The surface that this nanobody covered on its target, a RelE/ParE family toxin of a type II toxin-antitoxin system from Flavobacteriaceae, was mostly helical, with a stretch of strand at one edge. It mixed hydrophobic side chains with serines and charged residues. All structures and binding effects described here were predicted by computation, and none was measured in a laboratory.

Target sequence: MGVYKLSSKASVDIAEIFEYGISKFGLNQARYYLKEMEECFTMLPVRPELRREAFYLYKSLYRYRFKSHVIFYTLDGNEAFIIRVLGQYMDFSKHI

Starting nanobody: QVQLVESGGGSVQAGGSLRLSCAASGNFLILDKIGWFRQAPGKEREGVAALRTDGSSTYYADSVKGRFTVSLDNAKNTVYLQMNSLKPEDTALYYCAANILINVNLLGGPGGANYWGQGTQVTVSA

The two are predicted to dock like this:
């Protein structure tokens, strides 16, 4: 498995997703979603075939759809830098 | 929702002591790590000390080891930073911060924390 770091905005994104998940689905389900999301972050740097280019938004930016969210990230060797985690129906150009 | 409120800052002479408090409101048990950052004028924010909320580990920056102690009062959902043998170099705005991800180092960069307090000023005069 690879390693990852979060941008400050991604950390806020993740907290908001978690708090929303608690309010809608309860704590246990929100924790499970968060656990799977973190596993996804460690997978992305070692599975580069899963990336999709998002260069229309930012140079060298990749995206990966995780359930109802899209993870935006860059890669440096075995490390993913998570830029944002946005809802799949958001206008990404206004949030990146 | 989790909110973090710092207190206990102030002015002290070199060699003195202060204890900072960080009261966490909301669901404290969702937090994996809580700790302290500081930012001196003209410098980048830096990690100082942290603990896991389950009591399993603590971490200290090299510049504060042996002088600062981080601790948790579970009954009050409050994290303390006991600062002894203070030096003028410890003068900074001290922030409480917390995270929710097990594999994220709280002190390891700008995205390490999911929640931040507003900060409390510590001033150490020579």
């Amino acid at each position: 498995m690879g390693v990852y770091k979060l941008s400050s905005k991604a950390s806020v994104d993740i907290a908001e997703i978690f708090e929303y998940g608690i309010s809608k689905f309860g704590l246990n389900q929100a924790r499970y979603y968060l656990k799977e999301m973190e596993e996804c972050f460690t997978m992305l740097p070692v599975r580069p075939e899963l990336r999709r280019e998002a260069f229309y938004l930012y140079k060298s930016l990749y995206r990966y759809r995780f359930k109802s969210h899209v993870i935006f990230y860059t890669l440096d060797g075995n490390e993913a830098f998570i830029i944002r985690v946005l809802g799949q129906y958001m206008d990404f150009s206004k949030h990146i | 929702q989790v909110q973090l409120v710092e207190s206990g800052g102030g002015s002290v002479q070199a060699g003195g002591s202060l204890r900072l408090s960080c009261a966490a409101s909301g669901n404290f048990l969702i937090l994996d790590k809580i700790g302290w950052f500081r930012q001196a004028p003209g410098k980048e924010r830096e990690g100082v000390a942290a603990l896991r909320t389950d009591g399993s580990s603590t971490y200290y920056a090299d510049s504060v080891k042996g002088r600062f102690t981080v601790s948790l009062d579970n009954a009050k959902n409050t994290v303390y930073l006991q600062m002894n043998s203070l030096k003028p170099e410890d003068t900074a705005l001290y922030y409480c911060a917390a995270n929710i991800l097990i594999n994220v180092n709280l002190l390891g960069g700008p995205g390490g924390a999911n929640y931040w307090g507003q900060g409390t000023q510590v001033t150490v005069s020579a």

Residues are numbered sequentially along each chain, without an antibody numbering scheme. The nanobody used CDR1 (around positions 27 to 30) and a long CDR3 (including positions 100 to 115). Each candidate was built on the best design so far and compared with it. Mutated residues always belong to the nanobody.

## Candidate 1: positions 104 and 111

Phenylalanine went in place of Val104, which lay against target Tyr4, and valine in place of Gly111, whose backbone hydrogen-bonded to target Leu6 and Ser11. The pair was predicted to be deleterious. No reliable binding pose emerged, so the cause was uncertain, although the loop may have had trouble accommodating the added bulk.

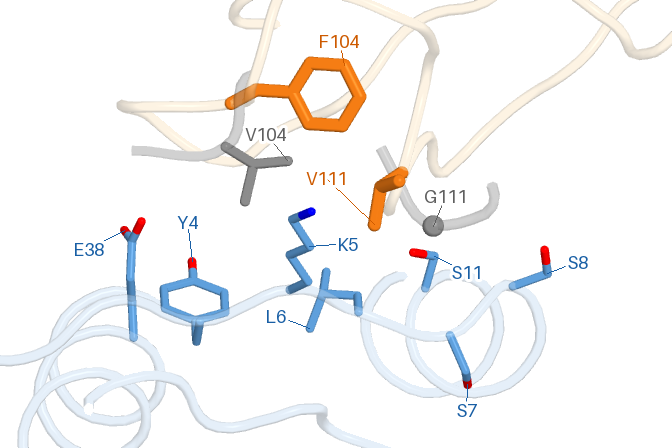
Phe104 and Val111 laid onto the earlier pose near target Tyr4, Leu6 and Ser11, with old side chains gray, new ones orange and target residues blue. Each close-up shows one of several predicted models, with close polar atoms joined by dashes; the text goes by what most predictions agree on, which may be fewer bonds.

## Candidate 2: positions 101, 111 and 112

Lysine was put in place of Leu101, which nestled against target Ile14, Leu34 and Glu38. With it came leucine in place of the hydrogen-bonding Gly111 and threonine in place of Gly112, which grazed target Ser11. The prediction was strongly deleterious, with no dependable pose. Placing a charge among hydrophobic side chains and removing flexible glycines could both have been costly.

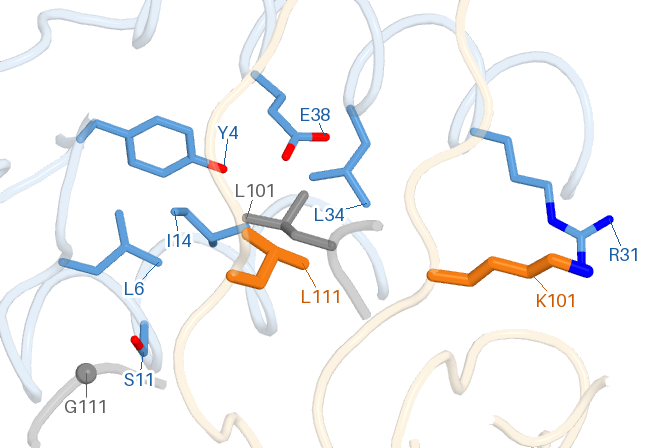
Lys101 and Leu111 laid onto the earlier pose near target Leu6, Ile14, Leu34 and Glu38.

## Candidate 3: positions 101 and 110

This candidate had isoleucine in place of Leu101 and glycine in place of Pro110, whose backbone bonded to target Ser8. It was predicted to be highly deleterious and could not be placed with confidence. Isoleucine is as hydrophobic as leucine but branches nearer the backbone, so shape may have mattered, as may the loss of proline's rigidity.

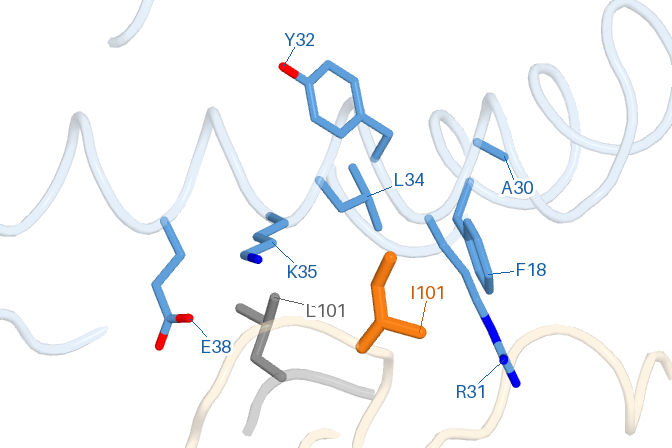
Isoleucine in place of Leu101, with target Phe18, Leu34 and Glu38.

## Candidate 4: positions 101, 102 and 113

Isoleucine in place of Leu101 was combined with leucine in place of Ile102 and serine in place of Ala113. The old residues at 102 and 113 only brushed target Glu38 and Ser11, respectively. Though chemically mild, the set was predicted to be severely deleterious, leaving no trustworthy pose. Suspicion fell on position 101, the most engaged of them.

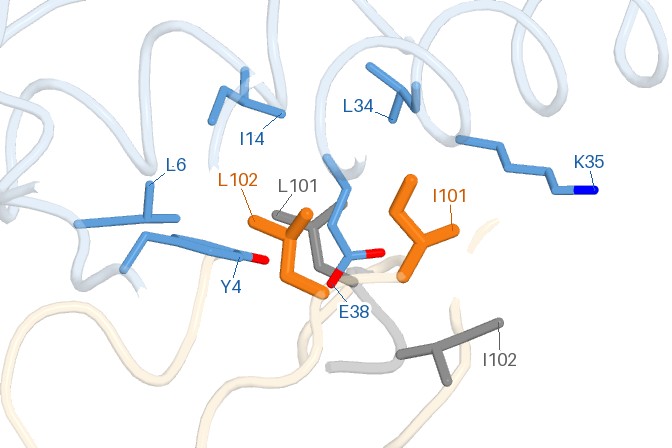
Ile101 and Leu102, with target Ile14, Leu34 and Glu38.

## Candidate 5: positions 29 and 115

Tyrosine went in place of Leu29, whose backbone bonded to target Arg31, and phenylalanine in place of Tyr115, which touched and hydrogen-bonded to target Glu19. The predicted effect was neutral, and the starting design was retained. Tyr29 kept the backbone bond and reached target Leu27. Phe115, lacking a hydroxyl, left Glu19 and joined the nanobody's Asn114 against target Ala15. New packing may have offset the lost bond.

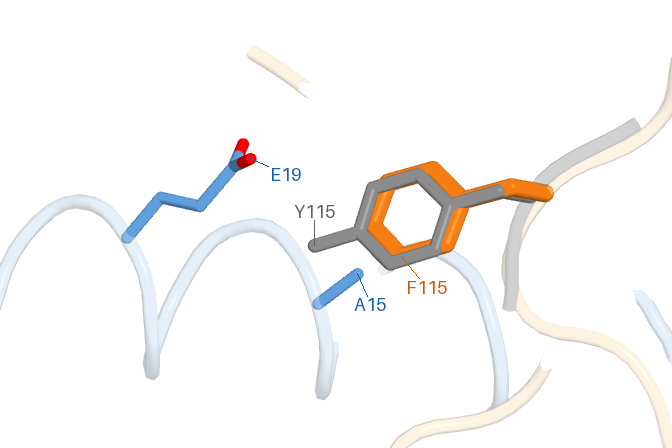
Phenylalanine in place of Tyr115, with target Ala15 and Glu19.

## Candidate 6: positions 100 and 102

Ile100 rested on target Phe18 and Leu34, while Ile102 skimmed target Glu38. Tyrosine in place of Ile100, together with arginine in place of Ile102, was predicted to be strongly deleterious. No convincing pose was found. A large ring may have crowded the hydrophobic patch, but the two effects could not be separated.

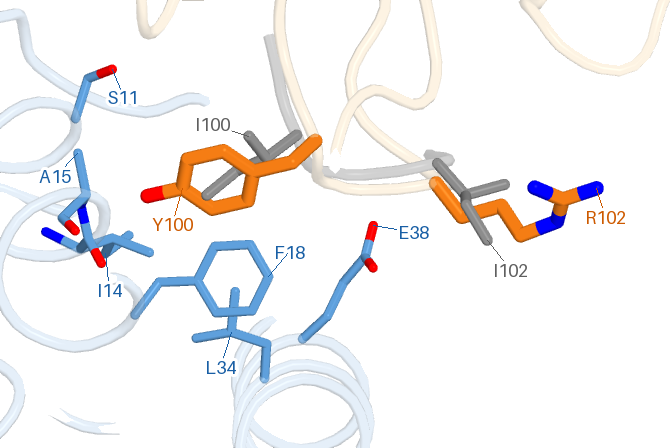
Tyr100 and Arg102, with target Phe18, Leu34 and Glu38.

## Candidate 7: positions 27, 100 and 101

Phenylalanine was put in place of Asn27, which just reached target Leu27. Valine in place of Ile100 and proline in place of Leu101 altered the neighbors that shared target Leu34. A large deleterious effect was predicted, and the pose was unresolved. Both CDR3 mutations shrank the hydrophobic surface, and proline may also have distorted the backbone.

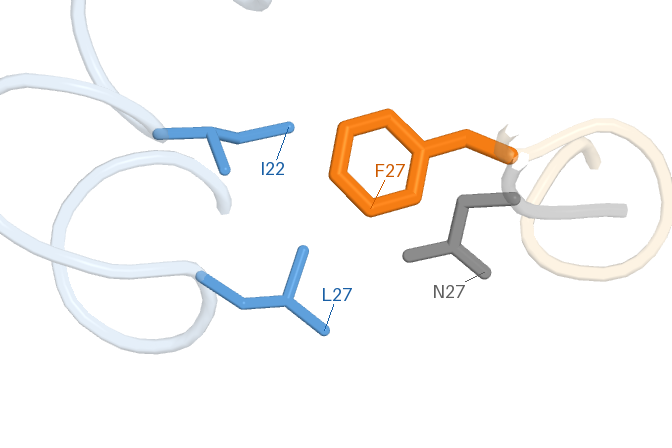
Phe27 laid onto the earlier pose near target Ile22 and Leu27.

## Candidate 8: positions 30 and 114

Glutamate went in place of Ile30, which leaned on target Phe18, and tyrosine in place of Asn114, which hydrogen-bonded to the backbone of target Ser11. These mutations were predicted to be highly deleterious, with no reliable pose. A carboxylate is a poor partner for an aromatic face, and tyrosine probably could not reproduce the short reach of asparagine's amide.

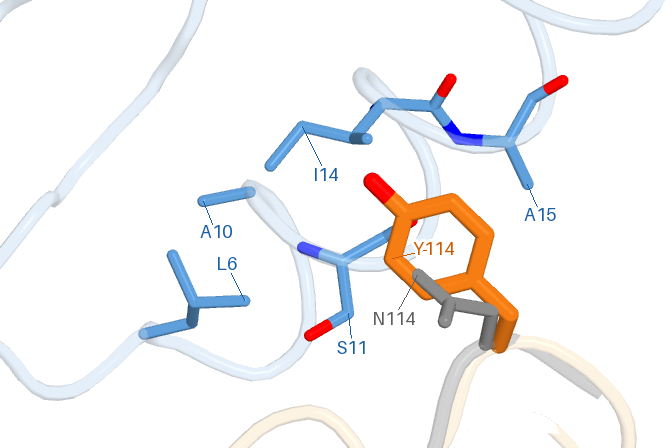
Tyr114 laid onto the earlier pose near target Ser11, Ile14 and Ala15.

## Candidate 9: positions 103, 104 and 105

Glycine was put in place of both Asn103, which touched and hydrogen-bonded to target Glu38, and Val104, which lay against target Tyr4. Glutamate went in place of Asn105, which had no lasting target contact. The combination was predicted to be beneficial and became the best design so far.

The old side-chain contacts disappeared, but both glycines bonded to Glu38 through their backbones, while Glu105 made no persistent contact. Added flexibility may have let the loop turn its backbone amides toward the carboxylate, though no single mutation could be credited.

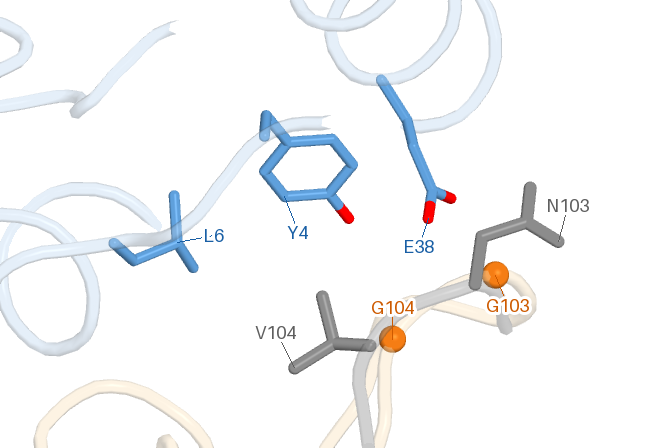
Gly103 and Gly104, with target Tyr4, Leu6 and Glu38.

## Candidate 10: positions 102 and 103

In the updated design, the backbones of Ile102 and Gly103 both bonded to target Glu38. This candidate put arginine in place of Ile102 and asparagine back in place of Gly103. The prediction was beneficial, and both were carried forward.

Asn103 kept the backbone bond and again packed against Glu38, which may have helped. Arg102 hardly touched it, so the model showed no salt bridge despite the opposite charges. Arginine's acceptance here pointed toward Tyr100 as the problem in candidate 6, although the surrounding loop had changed.

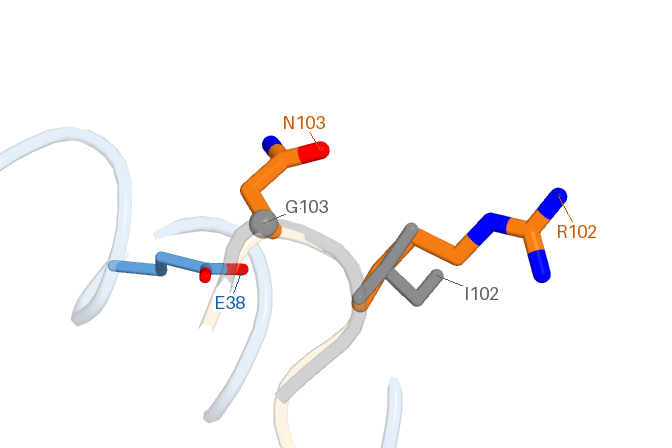
Arg102 and Asn103, with target Glu38.

## Candidate 11: positions 101 and 111

Isoleucine went in place of Leu101, which by now also touched target Tyr4, and aspartate in place of Gly111, still bonded to target Leu6 and Ser11. The result was predicted to be severely deleterious, without a dependable pose. Altered branching at 101 was again a suspect, as was a charge in a segment lying close to the target.

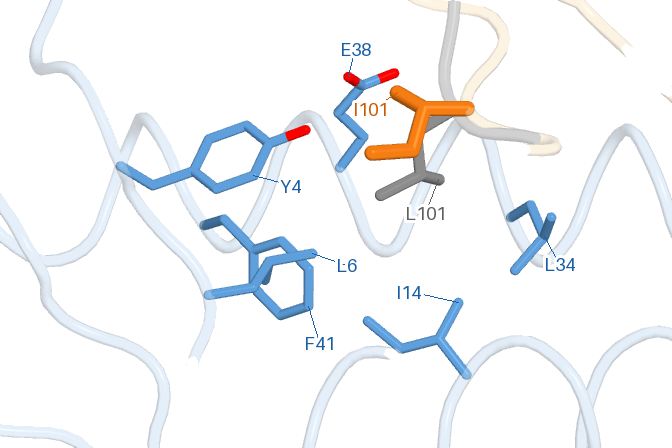
Ile101 laid onto the earlier pose among target Tyr4, Ile14, Leu34 and Glu38.

## Candidate 12: positions 104 and 111

Phenylalanine was put in place of Gly104, whose backbone bonded to target Glu38, and valine in place of Gly111, with its bonds to target Leu6 and Ser11. This pair was predicted to be beneficial, giving a new best design so far.

Phe104 kept the Glu38 bond, added a backbone bond to target Tyr4, and set its ring against Tyr4 and Leu6. Val111 only grazed target Leu6 and Ser8. The nanobody's Gly108 and Ala113 gained backbone bonds to target Lys5 and Ser11, respectively, while its Pro110 lost the Ser8 bond and its Tyr115 stopped packing against Glu19.

Covering the hydrophobic strand residues plausibly helped. Yet the same Phe104 and Val111 had been predicted to be deleterious in candidate 1, which lacked Arg102 and Glu105, so their value appeared to depend on the rest of the loop.

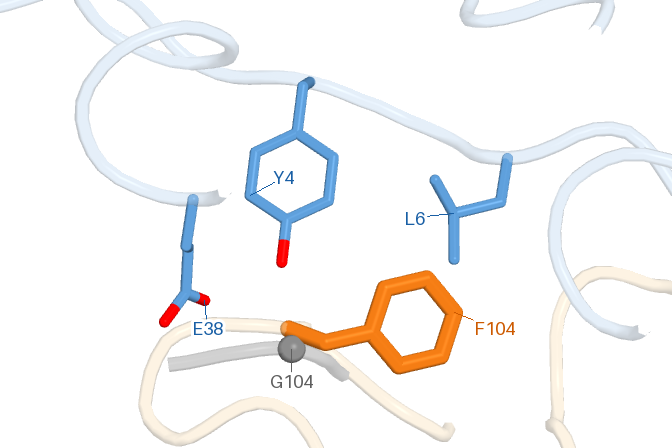
Phenylalanine in place of Gly104, with target Tyr4, Leu6 and Glu38.

## Candidate 13: positions 101 and 103

Lysine went in place of Leu101, whose neighbors now included target Phe41, and serine in place of Asn103, which packed against and bonded to target Glu38. A strongly deleterious effect was predicted, and no credible pose remained. Any attraction between lysine and Glu38 apparently could not compensate for disturbing this largely hydrophobic site.

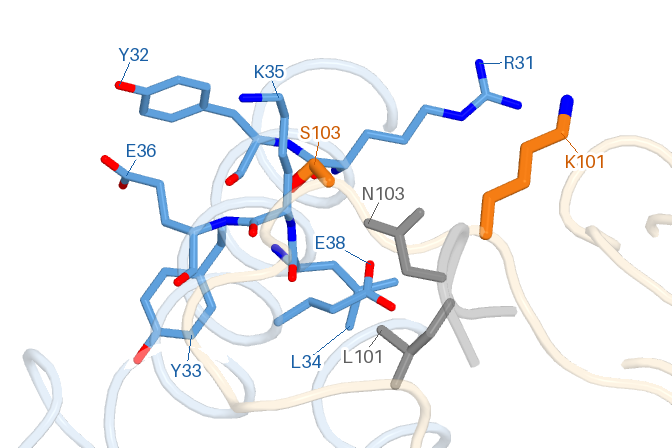
Lys101 and Ser103 laid onto the earlier pose near target Leu34, Lys35 and Glu38.

## Candidate 14: positions 30 and 101

Leucine in place of Ile30, a partner of target Phe18, accompanied lysine in place of the closely surrounded Leu101. This too was predicted to be highly deleterious, with the pose undetermined. Lysine, having fared badly with different companions, was the likelier cause.

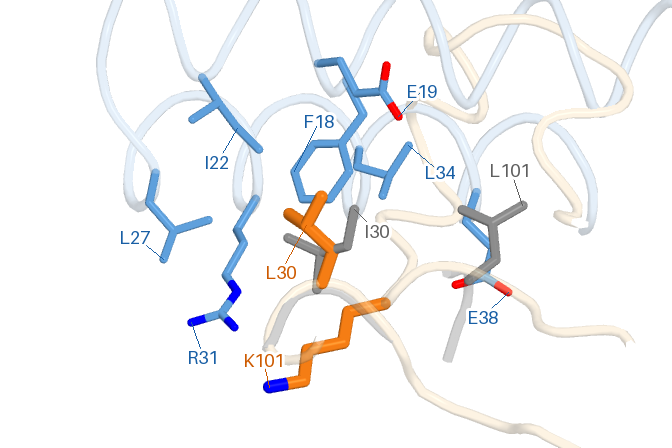
Leu30 and Lys101 laid onto the earlier pose near target Phe18, Leu34 and Glu38.

## Candidate 15: positions 30 and 104

Valine was put in place of Ile30, on target Phe18, and tyrosine in place of Phe104, on target Tyr4 and Leu6. The mutations were predicted to be deleterious. Both new side chains kept those partners, but Tyr104 retained only its Glu38 backbone bond, losing the one to Tyr4, and the nanobody's Ile100 lost contact with target Ala15. A shorter side chain or an extra hydroxyl may have shifted the fit.

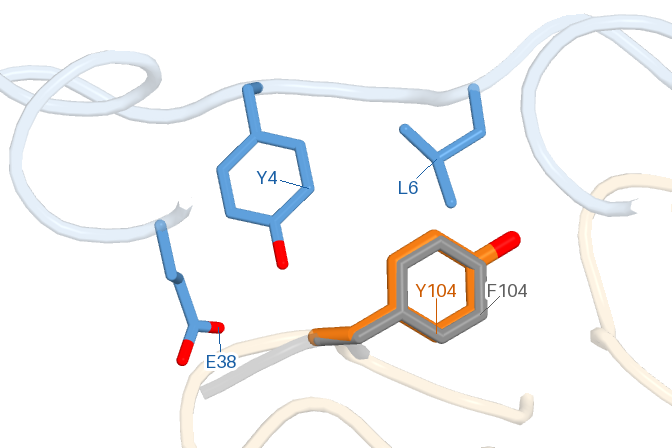
Tyrosine in place of Phe104, with target Tyr4, Leu6 and Glu38.

## Candidate 16: positions 101 and 111

Asparagine went in place of Leu101, amid its mostly hydrophobic partners, and tryptophan in place of Val111, which lightly touched target Leu6 and Ser8. The prediction was severely deleterious and offered no reliable pose. Asparagine resembles leucine in shape, but its amide is costly to bury, and tryptophan may have been too large.

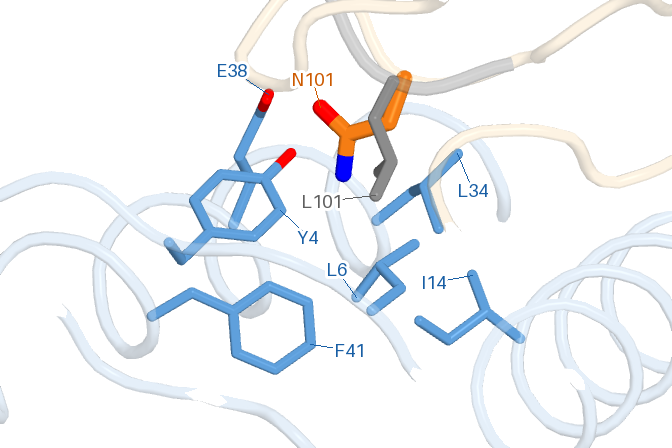
Asn101 laid onto the earlier pose among target Tyr4, Ile14, Leu34 and Phe41.

## Candidate 17: positions 101 and 102

Isoleucine in place of Leu101 was paired with leucine in place of Arg102, whose backbone now bonded to target Glu38. The candidate was predicted to be strongly deleterious and could not be positioned confidently. Because leucine could in principle make the same backbone bond, a misfit at 101 or the lost positive charge seemed more plausible.

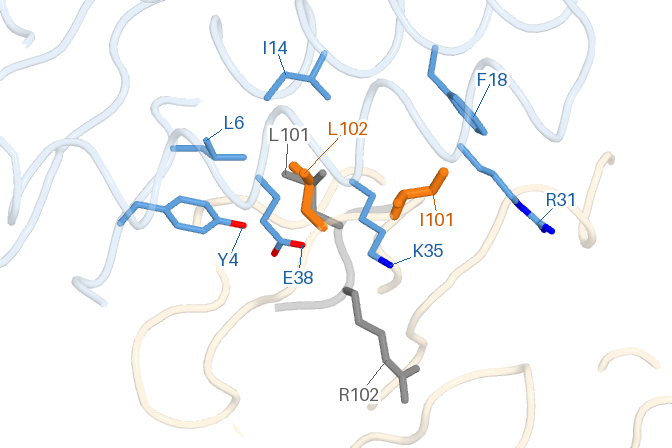
Ile101 and Leu102, with target Tyr4, Ile14 and Glu38.

## Candidate 18: positions 29 and 113

Arginine went in place of Leu29 and leucine in place of Ala113, residues whose backbones bonded to target Arg31 and Ser11, respectively. Together they were predicted to be highly deleterious.

Arg29 kept its bond, and the nanobody's Ile30 gained contact with target Glu19 and Ile22. However, Leu113 scarcely reached Ser11, the nanobody's Gly108 lost its bond to target Lys5, and its Leu101 left target Ile14. Bulk at 113 may have lifted CDR3 away, while Arg29 may have been repelled by target Arg31.

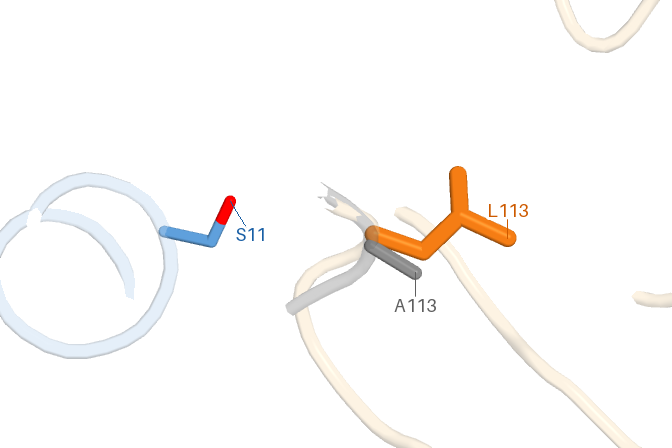
Leucine in place of Ala113, with target Ser11.

## Candidate 19: positions 27, 29 and 114

Aspartate was put in place of Asn27, which brushed target Ile22, and glycine in place of Leu29, bonded to target Arg31. Leucine went in place of Asn114, bonded to the backbone of target Ser11. A large deleterious effect was predicted, with no trustworthy pose. Leucine's side chain cannot hydrogen-bond, and glycine may have loosened CDR1.

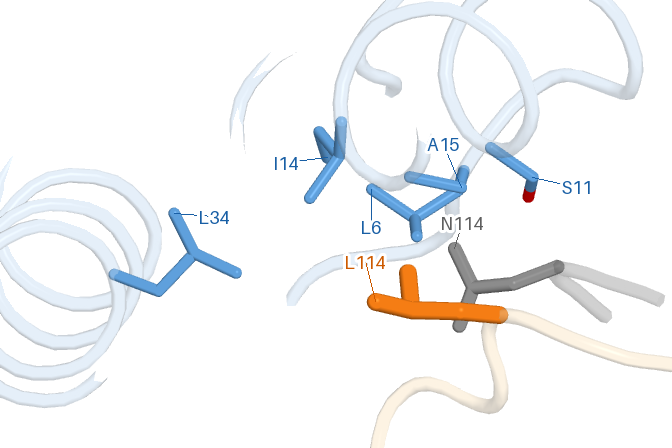
Leu114 laid onto the earlier pose near target Ser11, Ile14 and Ala15.

## The resulting design

Candidate 12 was the overall best, predicted to be far better than the start and modelled with a confident interface. It carried arginine in place of Ile102, phenylalanine in place of Val104, glutamate in place of Asn105 and valine in place of Gly111.

Final nanobody: QVQLVESGGGSVQAGGSLRLSCAASGNFLILDKIGWFRQAPGKEREGVAALRTDGSSTYYADSVKGRFTVSLDNAKNTVYLQMNSLKPEDTALYYCAANILRNFELLGGPVGANYWGQGTQVTVSA

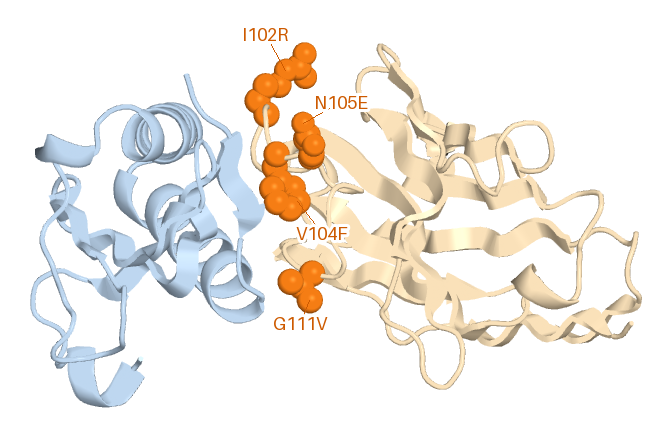
The whole final complex, with the target pale blue, the nanobody pale orange and side chains that differ from the start as orange spheres.

## What the predictions favored

The predictions favored a hydrophobic center, with the nanobody's Ile30 on target Phe18, its Ile100 on Ile14, Ala15, Phe18 and Leu34, and its Leu101 among Tyr4, Ile14, Leu34, Glu38 and Phe41. Every candidate that replaced Leu101 fared far worse, although each also carried other mutations.

Around that center, they favored a loop at 102 to 104 that offered its backbone to target Glu38, and phenylalanine at 104 against target Tyr4 and Leu6 when Arg102, Glu105 and Val111 were present. A small residue at 113 and asparagine at 114 suited target Ser11. Backbone bonds from positions 29 and 108 to target Arg31 and Lys5 held the edges, while Tyr115's bond to target Glu19 appeared replaceable.

The predictions argued against charged, polar or differently branched residues at 101, a charge at 30, large side chains at 100 or 113, and loss of the amide at 114. These were inferences from combined mutations, and the same mutations could fare differently once the surrounding loop had changed.